The binder, a nanobody, covered a largely helical surface of a YCII-related domain-containing protein from Acidobacteriota, where alanines and leucines lay among acidic side chains. All structures and binding outcomes described here were computed, and none was measured.

Target sequence: MLKADGLSWYAARNYIFAPKKPLVMSGYIFGILVRGPKWTPEETVETKKIQEGHMANINRLAQAGKLVLAGPFENGGARRGVFIFKVATLAEAQALTDTDPAVIAGRLRIELHRWSVPEGMLK

Starting binder sequence: QVQLQESGGGLEQPGGSLRLSCATSGVIDGIASLGWYRQAPGKQRELVATFLRSGDEIYADFVEGRFTISRDNAKNTVYLQMNGLRPEDTAVYYCHALRVRRRSGETNRYWGQGTQVTVSS

Here is the predicted structure of the unmutated complex.
Amino acid sequence: MLKADGLSWYAARNYIFAPKKPLVMSGYIFGILVRGPKWTPEETVETKKIQEGHMANINRLAQAGKLVLAGPFENGGARRGVFIFKVATLAEAQALTDTDPAVIAGRLRIELHRWSVPEGMLK
Amino acid sequence: QVQLQESGGGLEQPGGSLRLSCATSGVIDGIASLGWYRQAPGKQRELVATFLRSGDEIYADFVEGRFTISRDNAKNTVYLQMNGLRPEDTAVYYCHALRVRRRSGETNRYWGQGTQVTVSS
């Protein structure tokens, strides 16, 4: 997670010391994982299988170069984590989220946003 | 608005092959993905393979190279070639389309009626 100081350092450094050319921005799709309408708190054989499939899907999309970051929020609540996709459109990101067993089962929903950051900030 | 019709299911022996077809009709602009999911009795529906608008193909891990998705754009049809069938592949196979309208971003999901695949000795 970028601290306010870390993000402020990067932005301030670029404005003060950067060349006169504008920043080059890279586009991503930011996904917030939220509990879906069929989410349940109890751990069962079925929810464990769905969770295993969810993790496998993360790995598959990462190996394909589509999902470049994924991580859970460590605090409890309805927001479960973040996905960062490197894809051209919201439509493609939506299609990728539809491949996730947790989304298919209605246990997660993913809210998608276009997101820009300076080039090179994410690998 | 998008209609999906599956065919090609049936009974097979372990190690056998089937080819599933999904004909698409209706409003086909804005299709972001088109592919196959399956649901066995008592289990959650799961991805098998899907074809993205970009041309990329996404396969579930359990496919293990045995299934191949393909498309005939002239016929507006997507296929699933299933080789090396196993008893655990027994399920209803559903065609699925995700449509995302370019201007509004409105999303709609369409499912076919399903076609039964049964693999038994």

Residues are numbered sequentially along each chain, not by an antibody scheme. Initially, the binder's CDR2 rested against target Leu96, while CDR3 covered target Ala91, Gln94 and Ala95. Binder Asp56, Asp61 and Arg109 formed salt bridges with target Lys66, Arg60 and Asp98, respectively. Each design was made from, and compared with, the best design so far, termed the parent.

## Design 1

Leu52→Thr + Arg53→Asp raised predicted affinity, and both substitutions were carried forward. In CDR2, Leu52 had leaned on target Leu96, whereas the smaller Thr52 lay against target Ala91 and Glu92. Arg53 had lacked a steady partner, but Asp53 hydrogen-bonded to target Thr89. The binder also shifted, and its framework Tyr37 traded a backbone hydrogen bond with target Asp98 for one to the side chain. The new bond to Thr89 may have helped anchor CDR2, although neither substitution was tested alone.

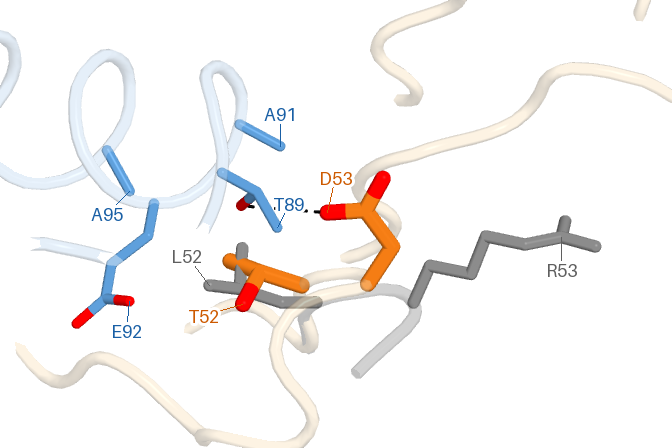
Leu52→Thr + Arg53→Asp near target Thr89, Ala91 and Glu92, with the old binder overlaid on the new pose (old side chains gray, new orange, target residues blue). The close-ups each come from a single predicted structure, whose polar contacts are dashed; the description keeps to bonds found in a majority of the models.

## Design 2

With Val100→Ile, predicted affinity fell sharply. Val100 in CDR3 had only grazed target Leu90, and the variant could not be placed reliably on the target. The contacts did not explain so large an effect from one added methylene group.

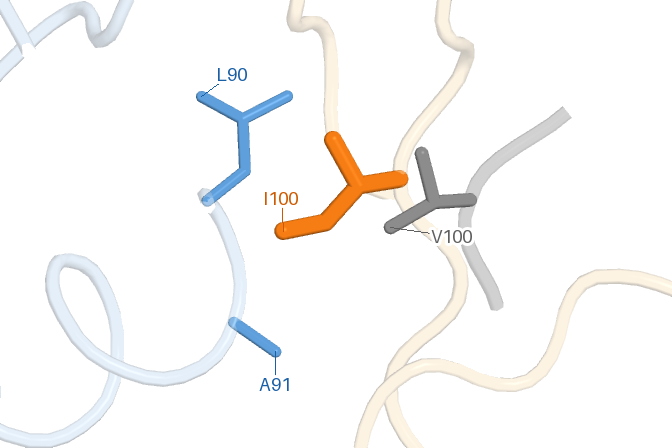
Val100→Ile overlaid on the parent's pose, beside target Leu90 and Ala91.

## Design 3

Asp56→Ser was expected to enhance affinity, and this design became the parent. Asp56 in CDR2 had formed a salt bridge with target Lys66 but also sat close to the negatively charged target Glu92. Ser56 gave up the bridge and touched Glu92 only lightly. Relief of charge repulsion apparently outweighed the lost ion pair.

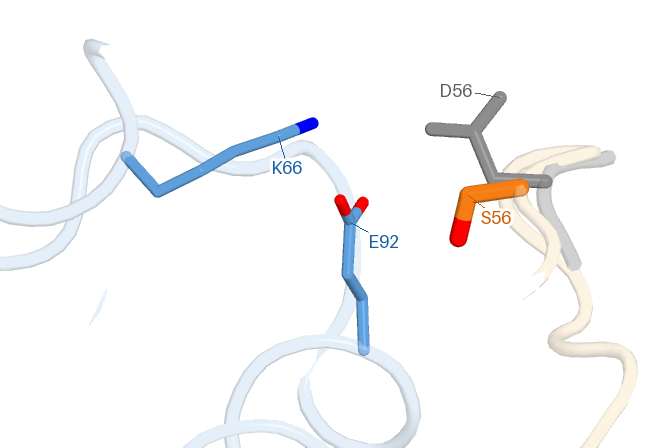
Asp56→Ser with target Lys66 and Glu92.

## Design 4

Ser54→Asn + Leu98→Ser + Val100→Leu + Thr107→Arg scored far below the parent, with no dependable binding orientation. In CDR2, Ser54 had fitted against target Thr89 and hydrogen-bonded to target Glu92. In CDR3, Leu98 had covered target Ala91 and Gln94, while Val100 made little contact and Thr107 none that persisted. Crowding at position 54 or loss of nonpolar surface at position 98 could have been responsible.

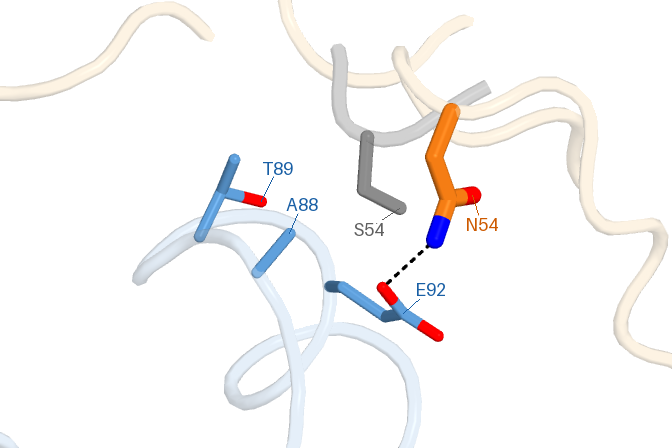
Ser54→Asn beside target Ala88, Thr89 and Glu92.

## Design 5

The design carrying Ser33→Phe + Arg109→Asn was expected to be a much weaker binder. Ser33 in CDR1 had just reached target Ala91, and Arg109 in CDR3 had paired with target Asp98. No convincing complex emerged for the variant. An aromatic ring may not have fitted against the helix, and neutral asparagine could not preserve the salt bridge, so either change might have contributed.

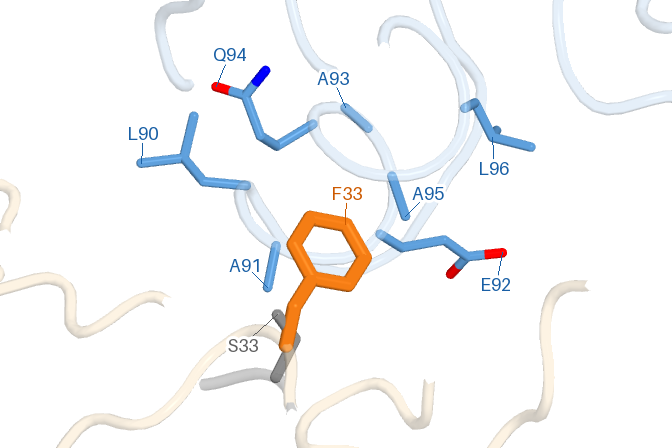
Ser33→Phe superimposed on the parent's pose, along target Leu90 to Leu96.

## Design 6

After Ser54→Arg + Ile58→Val + Leu98→Gln + Gly105→Ile, predicted affinity dropped steeply, and the binder's position became uncertain. Ile58 in CDR2 had covered target Ala95 and Leu96, and Gly105 in CDR3 had skimmed target Leu90. The substitutions added bulk at two small residues, shortened Ile58 and made position 98 polar where it faced target Ala91. Their individual costs could not be separated.

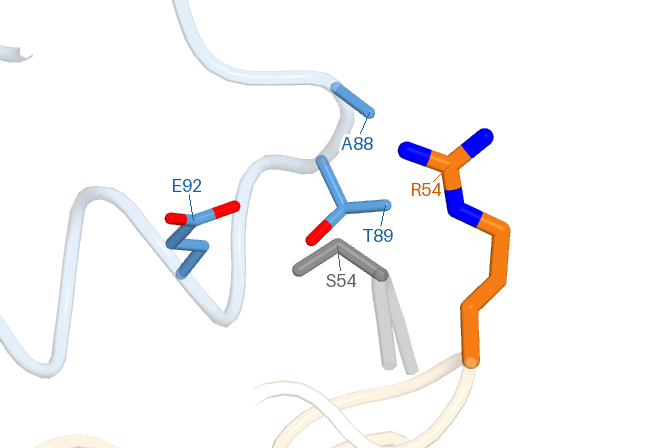
Ser54→Arg placed on the parent's pose, near target Ala88, Thr89 and Glu92.

## Design 7

Asp53→Ser + Ile58→Leu was expected to reduce affinity greatly. Ser53 lost the hydrogen bond to target Thr89 and merely brushed target Glu92. Leu58 retained contact with target Leu96 but not Ala95. The binder shifted, returning its Tyr37 to the backbone of target Asp98, as in the starting design. This suggested that the aspartate, the branching of isoleucine, or both had helped hold the parent's orientation.

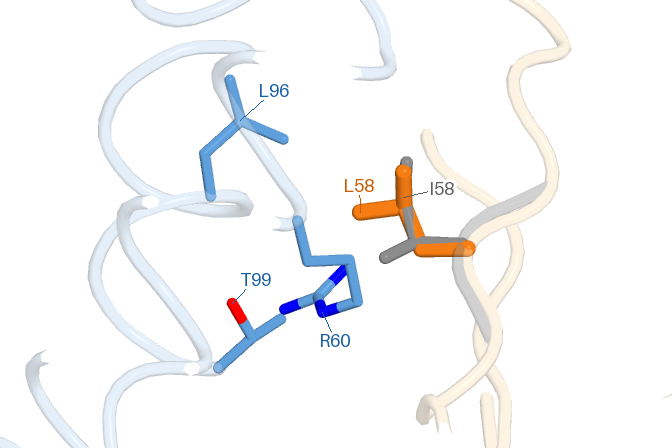
Ile58→Leu with target Arg60, Leu96 and Thr99, the old binder overlaid on the new pose.

## Design 8

Thr50→Ser + Thr52→Ser + Thr107→Val + Arg109→Lys lowered predicted affinity markedly and left no well-defined complex. Each CDR2 threonine lost a methyl group, Thr50 at the edge of target Ala95 and Thr52 against target Ala91 and Glu92. Thr107 had had no lasting partner. Lys109 kept the charge that had paired with target Asp98, but lysine lacks arginine's reach and forked hydrogen-bonding group. Side-chain shape thus seemed to matter even among conservative substitutions.

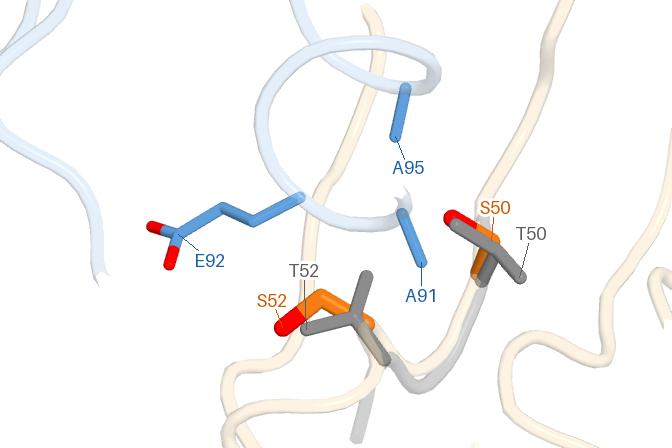
Thr50→Ser + Thr52→Ser overlaid on the parent's pose, facing target Ala91, Glu92 and Ala95.

## Design 9

Ser33→Tyr scored far below the parent. The serine's slight contact with target Ala91 gave way to a model with no reliable placement. As a single substitution, it supported the inference that this CDR1 position had too little room for an aromatic ring against the target helix.

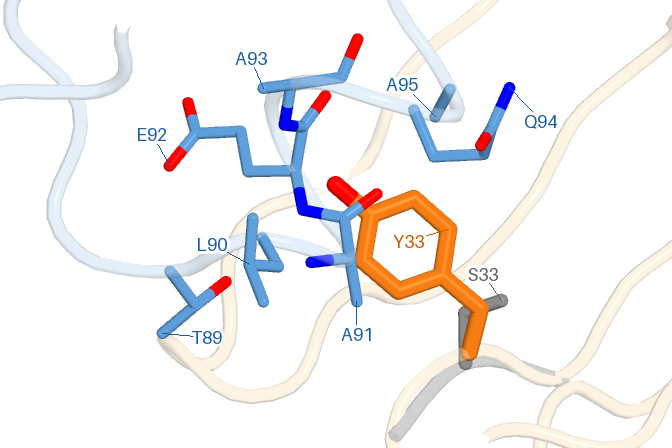
Ser33→Tyr superimposed on the parent's pose, along target Thr89 to Ala95.

## Design 10

Ser54→Pro + Ile58→Met + Leu98→Asn + Gly105→Leu produced a large fall in predicted affinity, and the binding mode was unresolved. Pro54 had no hydroxyl to offer target Glu92 and would have constrained the CDR2 backbone. Met58 brought a more flexible chain to target Ala95 and Leu96, Asn98 a polar group to target Ala91, and Leu105 extra bulk near target Leu90. Any of these could have disturbed the fit.

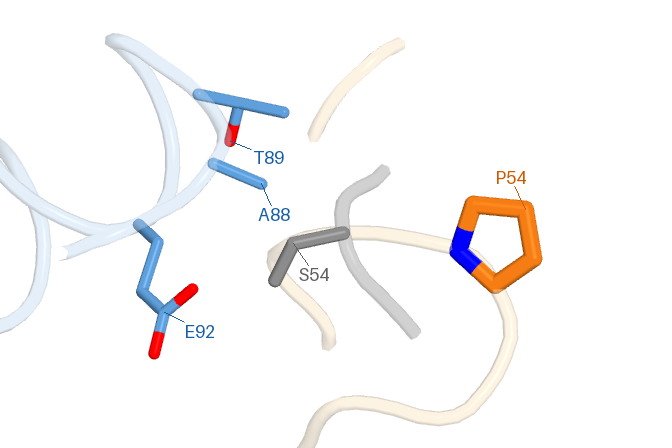
Ser54→Pro placed on the parent's pose, beside target Ala88, Thr89 and Glu92.

## Design 11

With Ala32→Gly + Val100→Ile + Arg102→Glu + Gly105→Ser, predicted affinity rose, and all four substitutions passed into the new parent. In CDR3, Arg102 had made no persistent contact, whereas Glu102 formed a salt bridge with Arg114 on a target strand. Ile100 lay against target Leu90 and Ala91, and Ser105 lost the glycine's marginal contact. Gly32 in CDR1, like the alanine, only grazed target Ala91. Elsewhere, binder Ser56 gained a hydrogen bond to target Glu92, while binder Thr52 lost contact with Ala91.

The charge reversal was a plausible source of the gain but was not isolated. Val100→Ile had been strongly disfavored alone, so its effect apparently depended on the surrounding sequence.

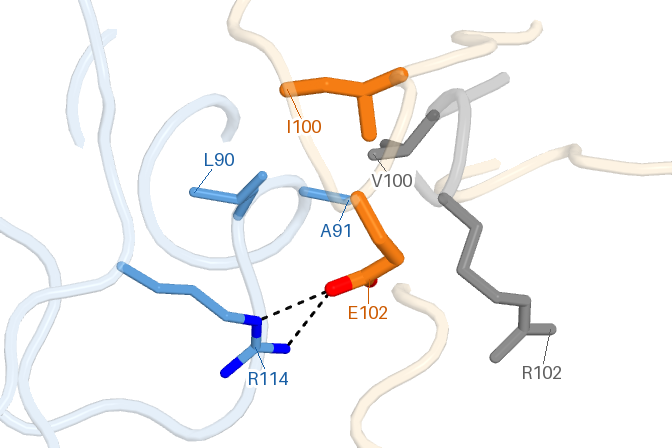
Val100→Ile + Arg102→Glu with target Leu90, Ala91 and Arg114.

## Design 12

Ile100→Val + Ser104→Thr left predicted affinity essentially unchanged, and the parent was retained. Val100 kept contact with target Leu90 but lost Ala91, which binder Thr52 regained. Neither residue at CDR3 position 104 engaged the target steadily. Isoleucine at position 100 was therefore probably not the main source of the preceding gain.

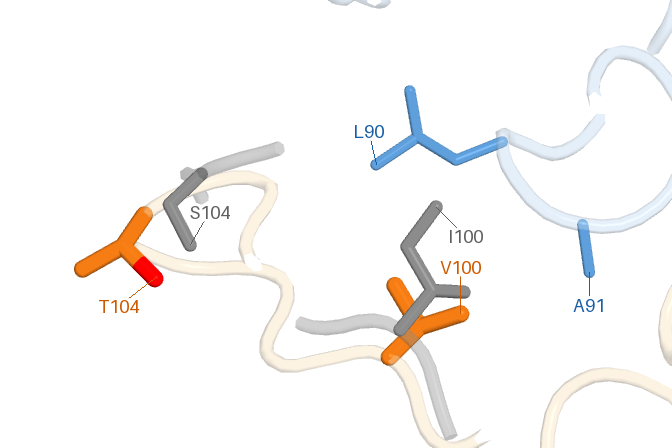
Ile100→Val + Ser104→Thr with target Leu90 and Ala91.

## Design 13

Thr52→Val + Ser54→Glu was expected to give a far weaker binder, and no trustworthy orientation was found. Both original residues had contacted target Glu92, Ser54 through a hydrogen bond. Glu54 would have set a negative charge beside that carboxylate, while Val52 removed a nearby hydroxyl. Repulsion was a likely contributor, consistent with the result of Asp56→Ser.

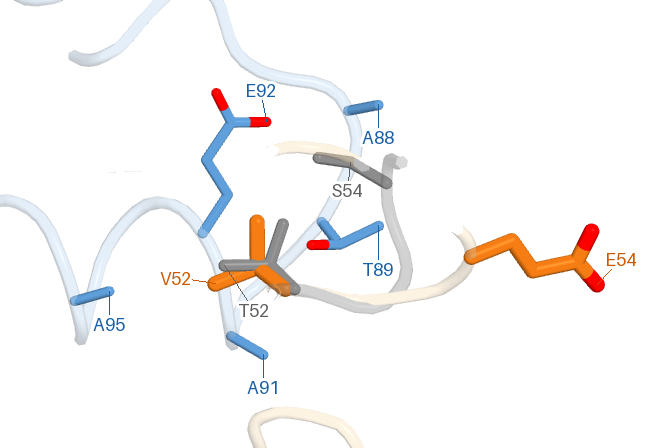
Thr52→Val + Ser54→Glu overlaid on the parent's pose, near target Thr89, Ala91 and Glu92.

## Design 14

Ser54→Asn + Glu102→Asp scored far below the parent. Asn54 preserved the hydrogen bond to target Glu92 and rested against target Ala88 and Thr89. Asp102, one methylene shorter than glutamate, lost the salt bridge to target Arg114. Insufficient reach was the simplest explanation, although Asn54 had also appeared in the disfavored design 4 and could not be cleared.

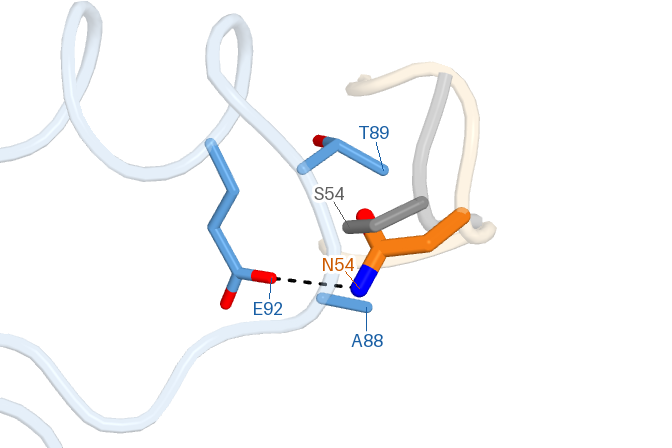
Ser54→Asn with target Ala88, Thr89 and Glu92.

## Design 15

Ser33→Gly + Asp53→Ser + Ser56→Val + Ile100→Val was expected to reduce affinity severely, and the binder had no settled position. The substitutions replaced both Asp53, hydrogen-bonded to target Thr89, and Ser56, hydrogen-bonded to target Glu92. These losses seemed likelier causes than Val100, which design 12 had tolerated, though Gly33 may also have loosened CDR1.

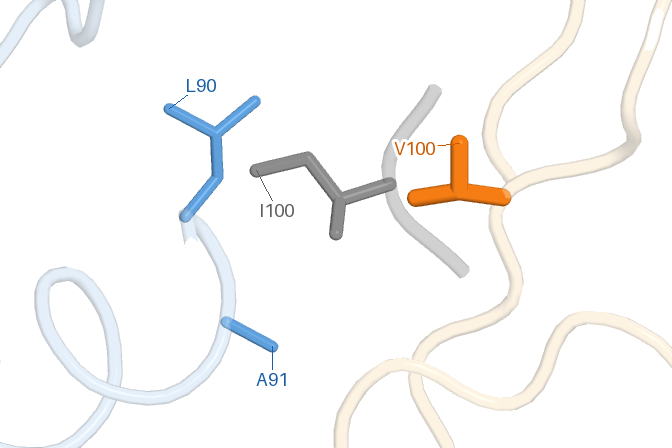
Ile100→Val superimposed on the parent's pose, beside target Leu90 and Ala91.

## Final design and target preferences

Design 11 was the best overall, with predicted affinity far above that of the starting binder and a confidently modelled interface. It carried Ala32→Gly + Leu52→Thr + Arg53→Asp + Asp56→Ser + Val100→Ile + Arg102→Glu + Gly105→Ser.

Final binder sequence: QVQLQESGGGLEQPGGSLRLSCATSGVIDGIGSLGWYRQAPGKQRELVATFTDSGSEIYADFVEGRFTISRDNAKNTVYLQMNGLRPEDTAVYYCHALRIRERSSETNRYWGQGTQVTVSS

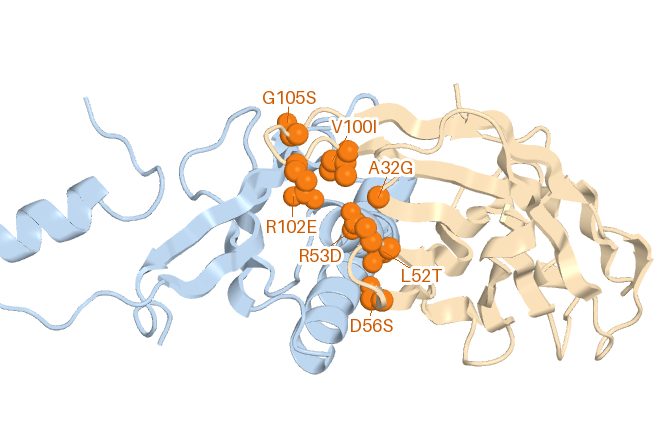
The final complex, with the target pale blue, the binder pale orange and side chains that differ from the start as orange spheres.

The predictions favored small polar CDR2 side chains around target Thr89 and Glu92: binder Asp53 for the former, and neutral, hydroxyl-bearing Thr52, Ser54 and Ser56 for the latter. Along the helix, the favored designs kept aliphatic residues, with binder Ile58 on target Ala95 and Leu96, binder Leu98 on target Ala91 and Gln94, and valine or, in the final background, isoleucine at position 100 beside target Leu90. Charge pairs completed the interface, with binder Glu102 reaching target Arg114 and binder Arg109, supported by a hydrogen bond from Tyr37, engaging target Asp98.

Single substitutions argued against an aromatic ring at binder position 33 and an aspartate at position 56. With less certainty, because the changes came in combinations, the predictions also disfavored replacing Asp53, Ser54, Ile58 or Arg109, making Leu98 polar, and shortening Glu102.